The binding site on this DUF1798 family protein from Bacillaceae posed a mixed chemical problem. Exposed phenylalanines and valines lay among acidic and basic side chains, so a binder had to cover nonpolar surface without leaving the neighbouring charges short of partners or water.

Target sequence: MYKVIKKDNNHEQKINRFKESVIKVEMENNILTLSKKLLVDVETAHKRFQLSKEEGVRGDFHSEVKPFADEVKLASDAWRESAGQWIRENRPKNLHANQIETAADYLEVISVQAFFPETSKKRFLDQIQSVEFILNSMIIAVEKTRK

The starting design was a helical minibinder of 67 residues: MLTREELRRILEAQKRRLGVRTPDEMVRFFVRLRRAEPEGLSPEEREEYKALLDAAFEMIAEEFERS

Computed backbone of the complex, before any changes:
């Protein structure tokens, strides 16, 4: 009786560890996918900013700014939630939760700033550099745990 | 439903209270407004919040004109 009960608990624990492993892999794949997507969004924002500067014309809110900013916000929110959770569980040495919040904030800001020719080039590029560093650091951190 | 003039008056009061003075601060103010959209808004309330965001975006352009 007692041994049978212990067997059932051990079998259930093994099933639960398997389920947790699958969930972890899916979360990590999602973080990698979102990080890489957001790097493309940063490049898109950079190119759009160059166009804004060249033409001296602000983007149209409804047809240009809002669609892009909404897309970035959707991906950035999902990334922030997943990346933040991953950091709490894995505690990487060189990547902290406040950097995730900074990157998410900068992503939303640059997604709007890109459409204004009056935006400071230096400030815009400094924010891009920071976001790119954090996104690449996230990718490296996740890939390092996977071997 | 609030008119555009009423929405702008609300935004100007918030801008003043928060000390928003530069175009970059206005962009950050806009981003925070969009992030703060309440959950569970009715269709009419959602359209009003969209109108608020539209007004805030126009104020960004105005801040660039002032600087």

All structures and outcomes described here were predicted by computation, and none was checked at the bench. The binder faced the target with its second and third helices. Each mutant was made from, and compared with, the baseline, meaning the best design up to that point.

## Mutant 1: position 57

Phe57→Leu reduced predicted binding. In the binder's third helix, Phe57 had rested against the target's Phe61, Val65 and Phe116. With leucine, the binder could not be placed reliably. Leucine is also hydrophobic, so this cluster probably needed the reach or flat face of a ring.

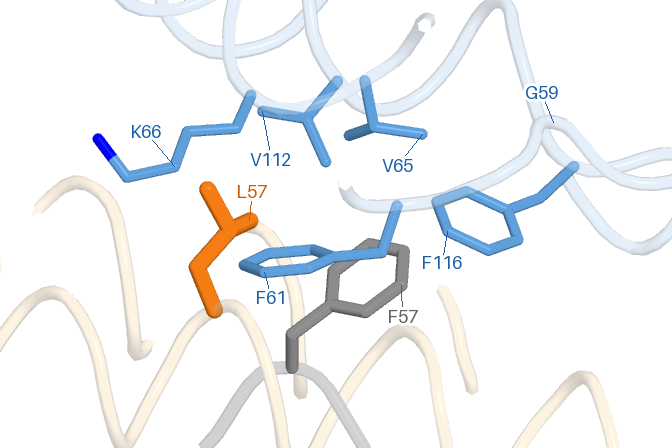
Phe57→Leu near target Phe61, Val65 and Phe116, with the old side chain gray, the new one orange and target residues blue. Only one of the repeated predictions is pictured each time, with dashes for its possible hydrogen bonds; only those that persist from model to model count as bonds in the text.

## Mutant 2: position 30

Phe30→Leu lowered predicted affinity. The ring had extended from the second helix to the target's Phe61 and Val112, whereas leucine, apparently too short, made no lasting contact. Elsewhere, binder Arg28 lost its hydrogen bond to target Gln127, and binder Asp54 came away from Phe61.

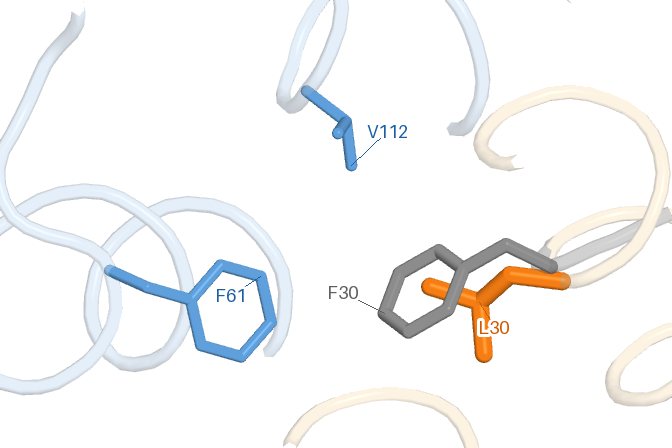
Phe30→Leu beside the target's Phe61 and Val112.

## Mutant 3: positions 24 and 57

Asp24→Gln + Phe57→Lys was predicted to be severely damaging, and no dependable binding pose emerged. Glutamine removed the charge that had paired with target Arg123, while lysine put a charge where a ring had met nonpolar surface. Either change could have been costly.

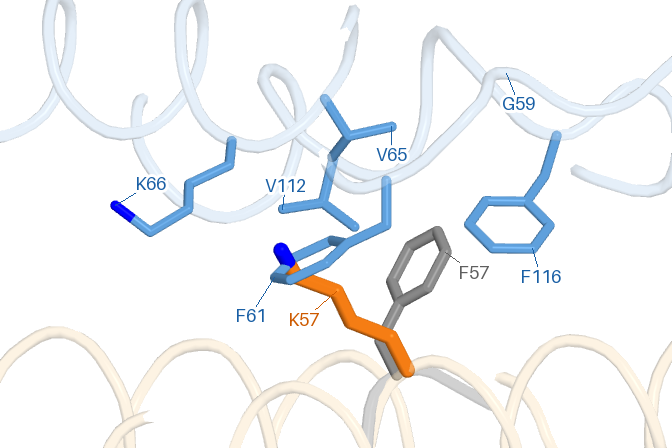
Phe57→Lys laid onto the baseline's pose, near target Phe61, Val65 and Phe116.

## Mutant 4: position 35

Arg35→Lys was expected to hurt binding. From the second helix, arginine had formed salt bridges with target Asp105 and Glu108. Lysine touched the target's Lys73 and Glu108 but made neither bridge, and it stayed near the like charge of target Arg80. Arginine's broad guanidinium group probably reached the acids more easily than a single amine could.

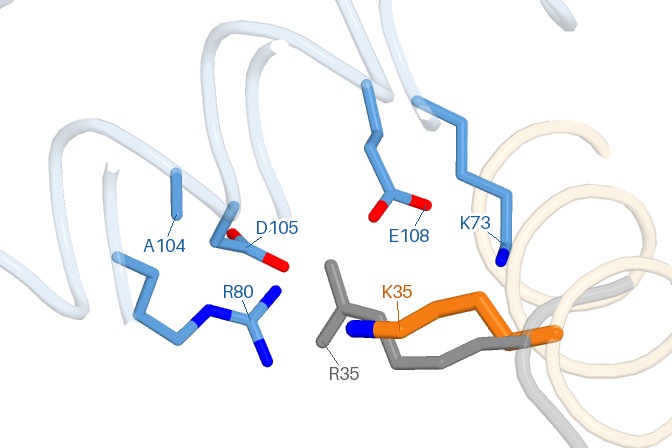
Arg35→Lys among target Lys73, Arg80, Asp105 and Glu108.

## Mutant 5: position 64

With Phe64→Ala, predicted affinity was lower. Near the end of the third helix, the ring had covered the target's loop residues Phe116, Glu118 and Thr119. Trimming it to a methyl group left the binder's placement uncertain, suggesting that bulk here helped to seat the helix.

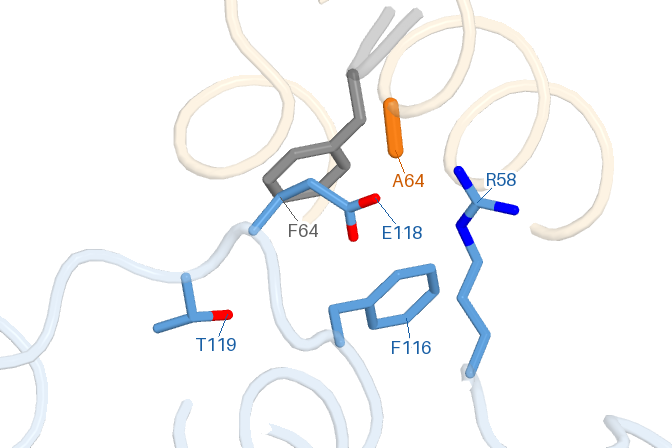
Phe64→Ala opposite target Phe116, Glu118 and Thr119.

## Mutant 6: position 50

Lys50→Asp improved predicted binding. This third-helix lysine had no consistent partner, but aspartate formed a salt bridge with target Lys66. Binder Leu53 also gained contact with target Phe61, although binder Arg28 lost its hydrogen bond to target Gln127. Both the new contacts and the removal of a positive charge near Lys66 may have contributed. This mutant replaced the starting design as the baseline.

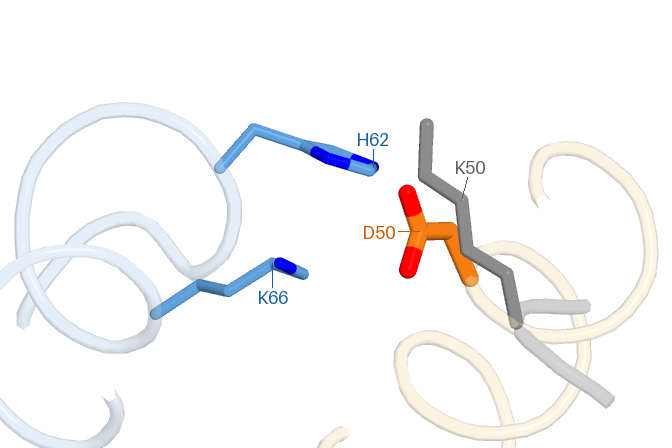
Lys50→Asp near the target's His62 and Lys66.

## Mutant 7: positions 24 and 31

Asp24→Leu + Val31→Ile left predicted binding essentially unchanged. Leucine gave up the salt bridge to target Arg123 and only grazed the surface, while isoleucine kept valine's contacts with target Glu108 and Val109. The bridge therefore looked dispensable, unless the two second-helix changes offset each other. Neither was kept.

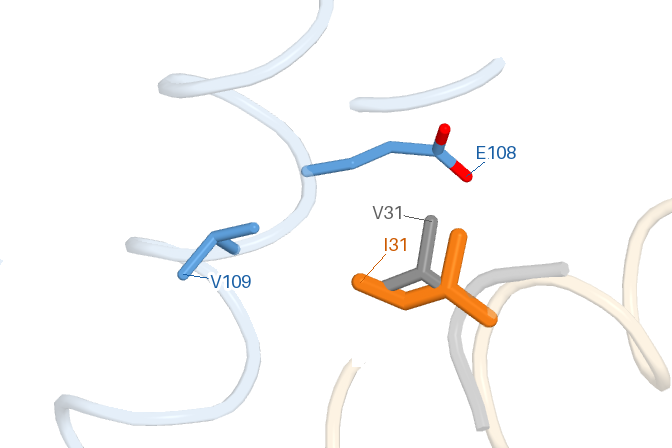
Val31→Ile against target Glu108 and Val109.

## Mutant 8: position 60

Ile60→Val sharply reduced predicted binding. Both side chains lay against target Phe116 from the third helix, and valine is only one carbon smaller. The contacts did not explain so large a loss.

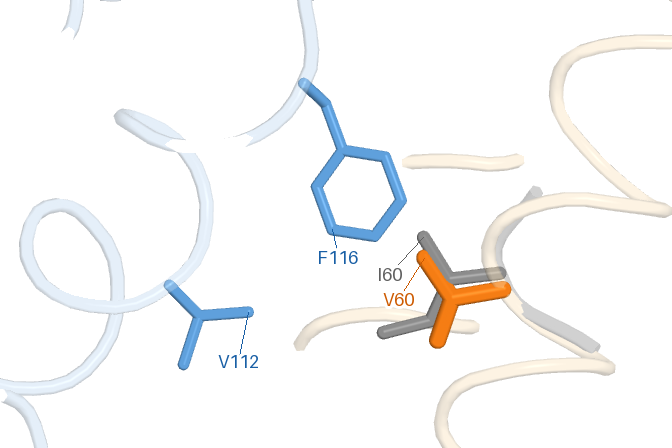
Ile60→Val beside target Val112 and Phe116.

## Mutant 9: position 54

Asp54→Lys gave much higher predicted affinity. In the baseline, this third-helix aspartate had touched target Phe61, and lysine lay against both Phe61 and His62. Its long hydrocarbon stem plausibly suited those rings better than a short carboxylate did. Meanwhile, binder Asp50 exchanged its salt bridge with target Lys66 for a hydrogen bond to His62. Lys54 joined Asp50 in the baseline.

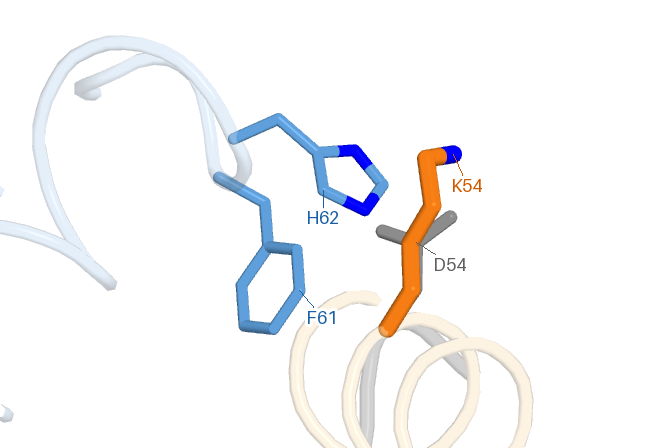
Asp54→Lys alongside the target's Phe61 and His62.

## Mutant 10: position 50

Asp50→Leu was predicted to be tolerated, without a gain. The hydrogen bond to target His62 gave way to packing against Phe61, His62 and Lys66. A negative charge was thus apparently unnecessary in this background, perhaps because nonpolar contact made up for the lost bond. The baseline retained aspartate.

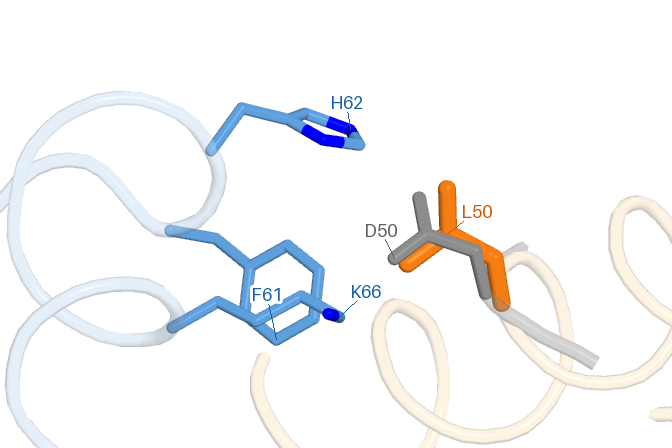
Asp50→Leu with target Phe61, His62 and Lys66.

## Mutant 11: position 64

Phe64→Asn weakened predicted binding. Asparagine still touched target Glu118 but no longer reached Phe116 or Thr119. As with alanine, a smaller side chain seemed to leave too much of this loop uncovered.

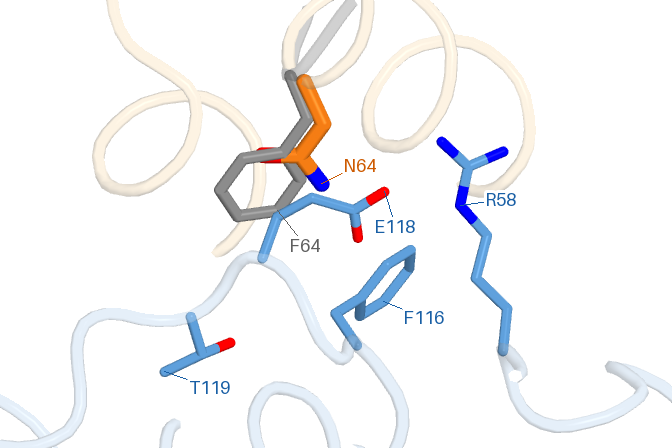
Phe64→Asn near target Phe116, Glu118 and Thr119.

## Mutant 12: positions 31 and 35

Val31→Trp + Arg35→Glu was expected to hurt binding badly, and the complex could not be modelled with confidence. Valine had fitted against target Glu108 and Val109, where tryptophan may have been too bulky. Glutamate replaced a salt-bridge partner of Glu108 with a charge likely to repel it. The two effects could not be separated.

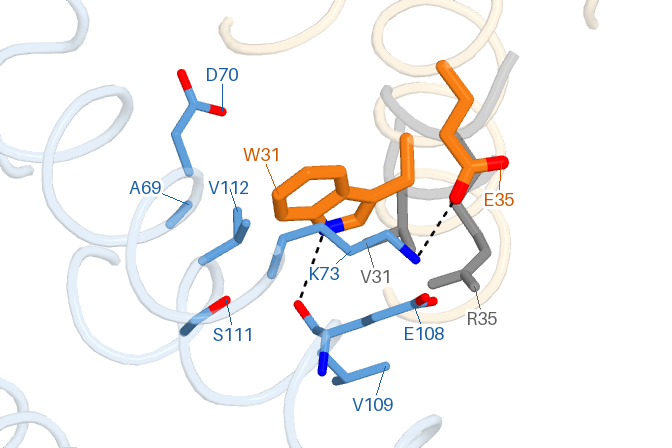
Val31→Trp + Arg35→Glu facing target Lys73, Glu108, Val109 and Val112.

## Mutant 13: positions 30 and 64

For Phe30→Trp + Phe64→Asp, predicted affinity was far lower, with no trustworthy pose. Tryptophan might have crowded target Phe61 and Val112, while aspartate removed a ring from target Phe116 and would have brought negative charge near Glu118. Neither change could be blamed alone.

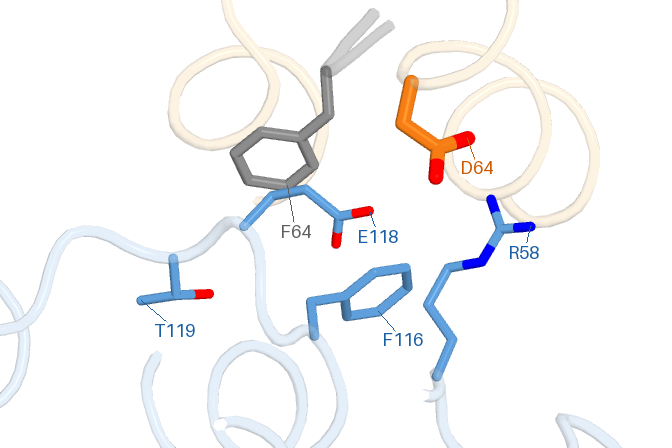
Phe64→Asp beside target Phe116, Glu118 and Thr119.

## Mutant 14: positions 31 and 65

Val31→Arg + Glu65→Leu greatly reduced predicted binding. Arg31 formed salt bridges with target Asp105 and Glu108 but lost valine's contact with Val109. Its binder neighbour Arg35 stopped packing against Glu108 and sat near the positive target Lys73. At the end of the third helix, leucine forfeited the salt bridge to target Arg58. The new ion pairs apparently could not repay these combined losses.

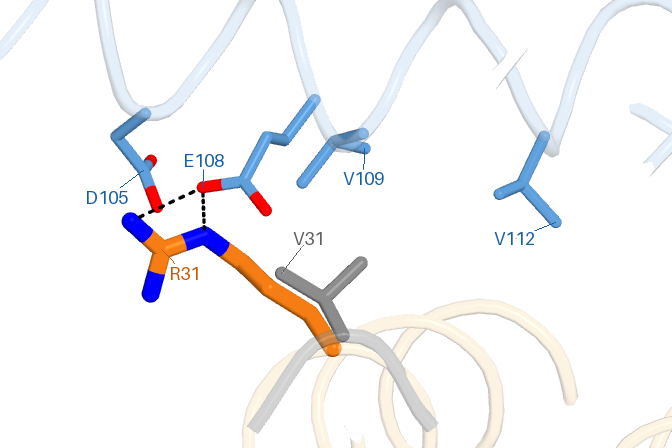
Val31→Arg among target Asp105, Glu108 and Val109.

## Mutant 15: positions 46 and 61

Arg46→Ala + Ala61→Gly was predicted to be advantageous. Both positions lay in the third helix, but 46 had no stable target contact before or after. Ala61 had leaned on target Arg58, and glycine instead made a backbone hydrogen bond to it. Binder Asp50 also gained packing against target His62. Glycine usually destabilises a helix, but losing the methyl group may have allowed a closer approach. Neither change was tested alone, and both entered the baseline.

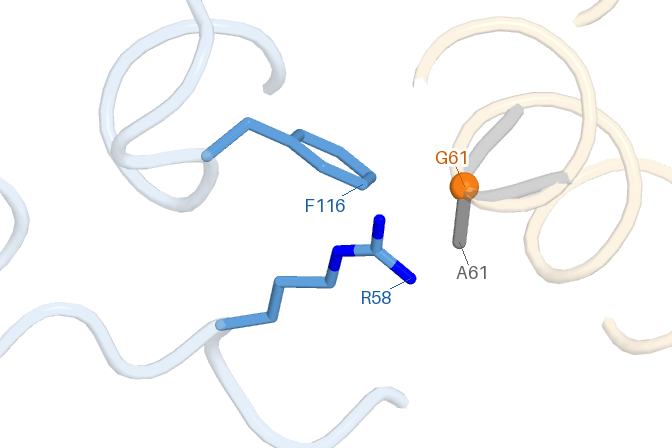
Ala61→Gly near the target's Arg58 and Phe116.

## Mutant 16: position 60

Ile60→Tyr lowered predicted affinity. Tyrosine reached target Val112 as well as Phe116, but binder Asp24 and Val27 both lost their contacts with target Gln113. The larger ring may have disturbed the seating of the neighbouring helix. Together with the valine result, this suggested a narrow tolerance for size.

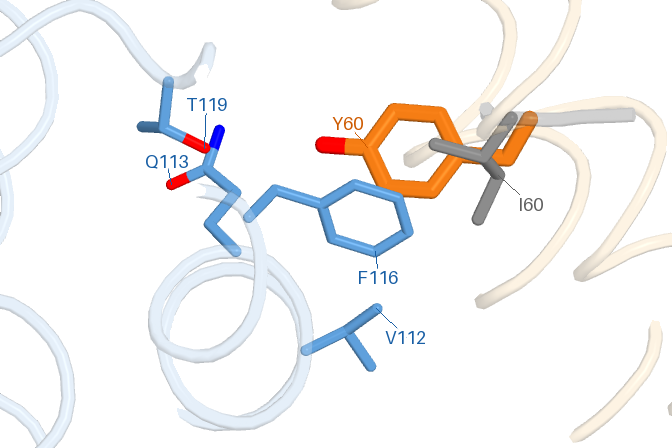
Ile60→Tyr with target Val112, Gln113 and Phe116.

## Mutant 17: position 57

After Phe57→Tyr, predicted binding was about the same. The ring kept its contacts with target Phe61, Val65 and Phe116, and the hydroxyl added a hydrogen bond to the backbone of target Gly59. That bond may merely have repaid the cost of taking the hydroxyl out of water. Phenylalanine stayed.

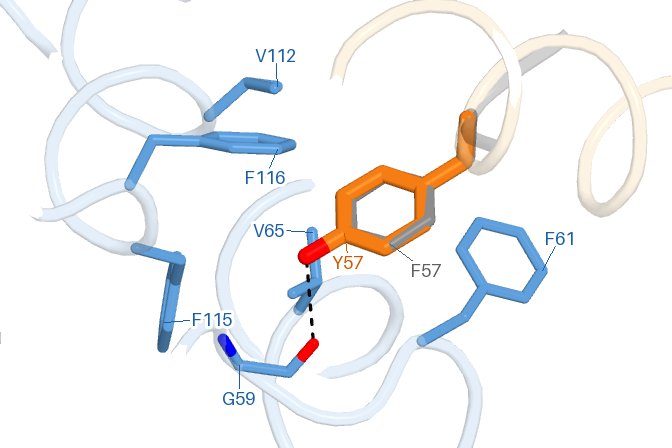
Phe57→Tyr among target Gly59, Phe61, Val65 and Phe116.

## Mutant 18: positions 34 and 57

Arg34→Lys + Phe57→Trp was predicted to be damaging. In the second helix, lysine preserved the salt bridge to target Asp70 but lost arginine's hydrogen bond to the backbone of target Ala69. Tryptophan touched the same residues as phenylalanine had. The missing bond, the larger ring or both could have been responsible.

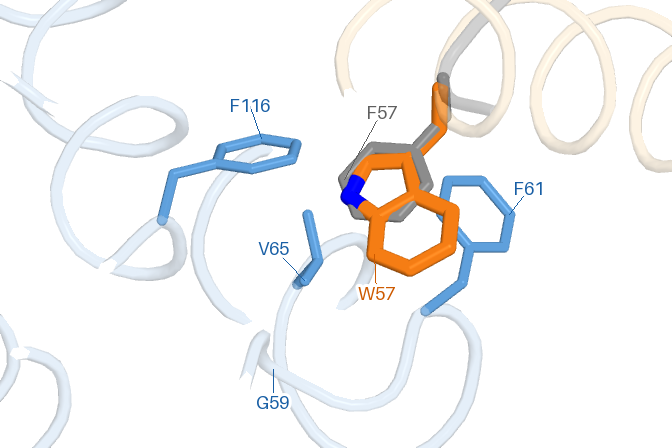
Phe57→Trp against target Phe61, Val65 and Phe116.

## Mutant 19: positions 64 and 65

Phe64→Ile + Glu65→Asp made little difference to predicted affinity. Isoleucine held on to target Phe116 and Glu118, though not Thr119, and aspartate maintained the salt bridge to target Arg58. Binder Asp24 and Val27 lost some contacts, including those with target Gln113. Keeping nonpolar bulk at 64 and an acid at 65 seemed sufficient, but the pair was not carried forward.

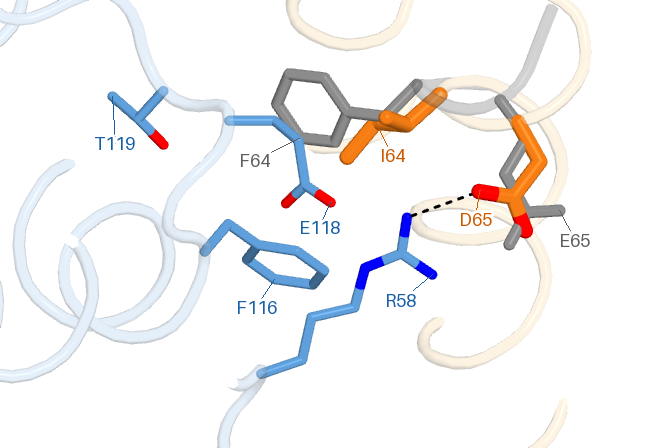
Phe64→Ile + Glu65→Asp near target Arg58, Phe116, Glu118 and Thr119.

## What the predictions favoured

The best design was mutant 15, which carried Arg46→Ala + Lys50→Asp + Asp54→Lys + Ala61→Gly. Its predicted binding was greatly improved over the start, and its interface was modelled with confidence.

Final sequence: MLTREELRRILEAQKRRLGVRTPDEMVRFFVRLRRAEPEGLSPEEAEEYDALLKAAFEMIGEEFERS

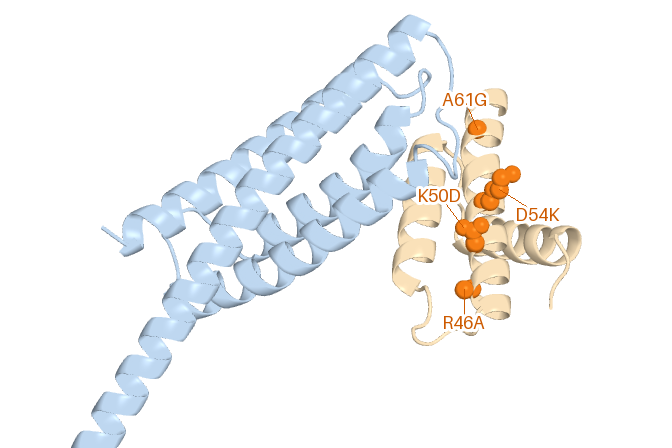
The whole final complex, with the target pale blue, the binder pale orange and side chains that differ from the start as orange spheres.

The predictions favoured a nonpolar centre in which binder positions 30, 57, 60 and 64 covered the target's Phe61, Val65, Val112 and Phe116, flanked by Val27 and Val31 on the binder. Shape mattered as well as hydrophobicity. The preferred residues were phenylalanine at 30, phenylalanine or tyrosine at 57, isoleucine at 60 and a sizeable nonpolar side chain at 64.

Around that centre, they favoured arginine at 35 facing target Glu108 and, less certainly, arginine at 34 facing Ala69 and Asp70. Lysine at 54 suited target Phe61 and His62, with either aspartate or leucine at 50. Glycine at 61 and an acid at 65 appeared to suit target Arg58, although that evidence came only from paired changes.

The changes to avoid were shrinking the central side chains, enlarging position 60 to tyrosine and treating lysine as a substitute for Arg35. Paired changes also cautioned against charge at 31, 57 or 64, tryptophan in the centre and an acid at 35. Overall, the modelled target preferred closely fitted nonpolar side chains, bordered by polar groups able to reach their partners without displacing their neighbours.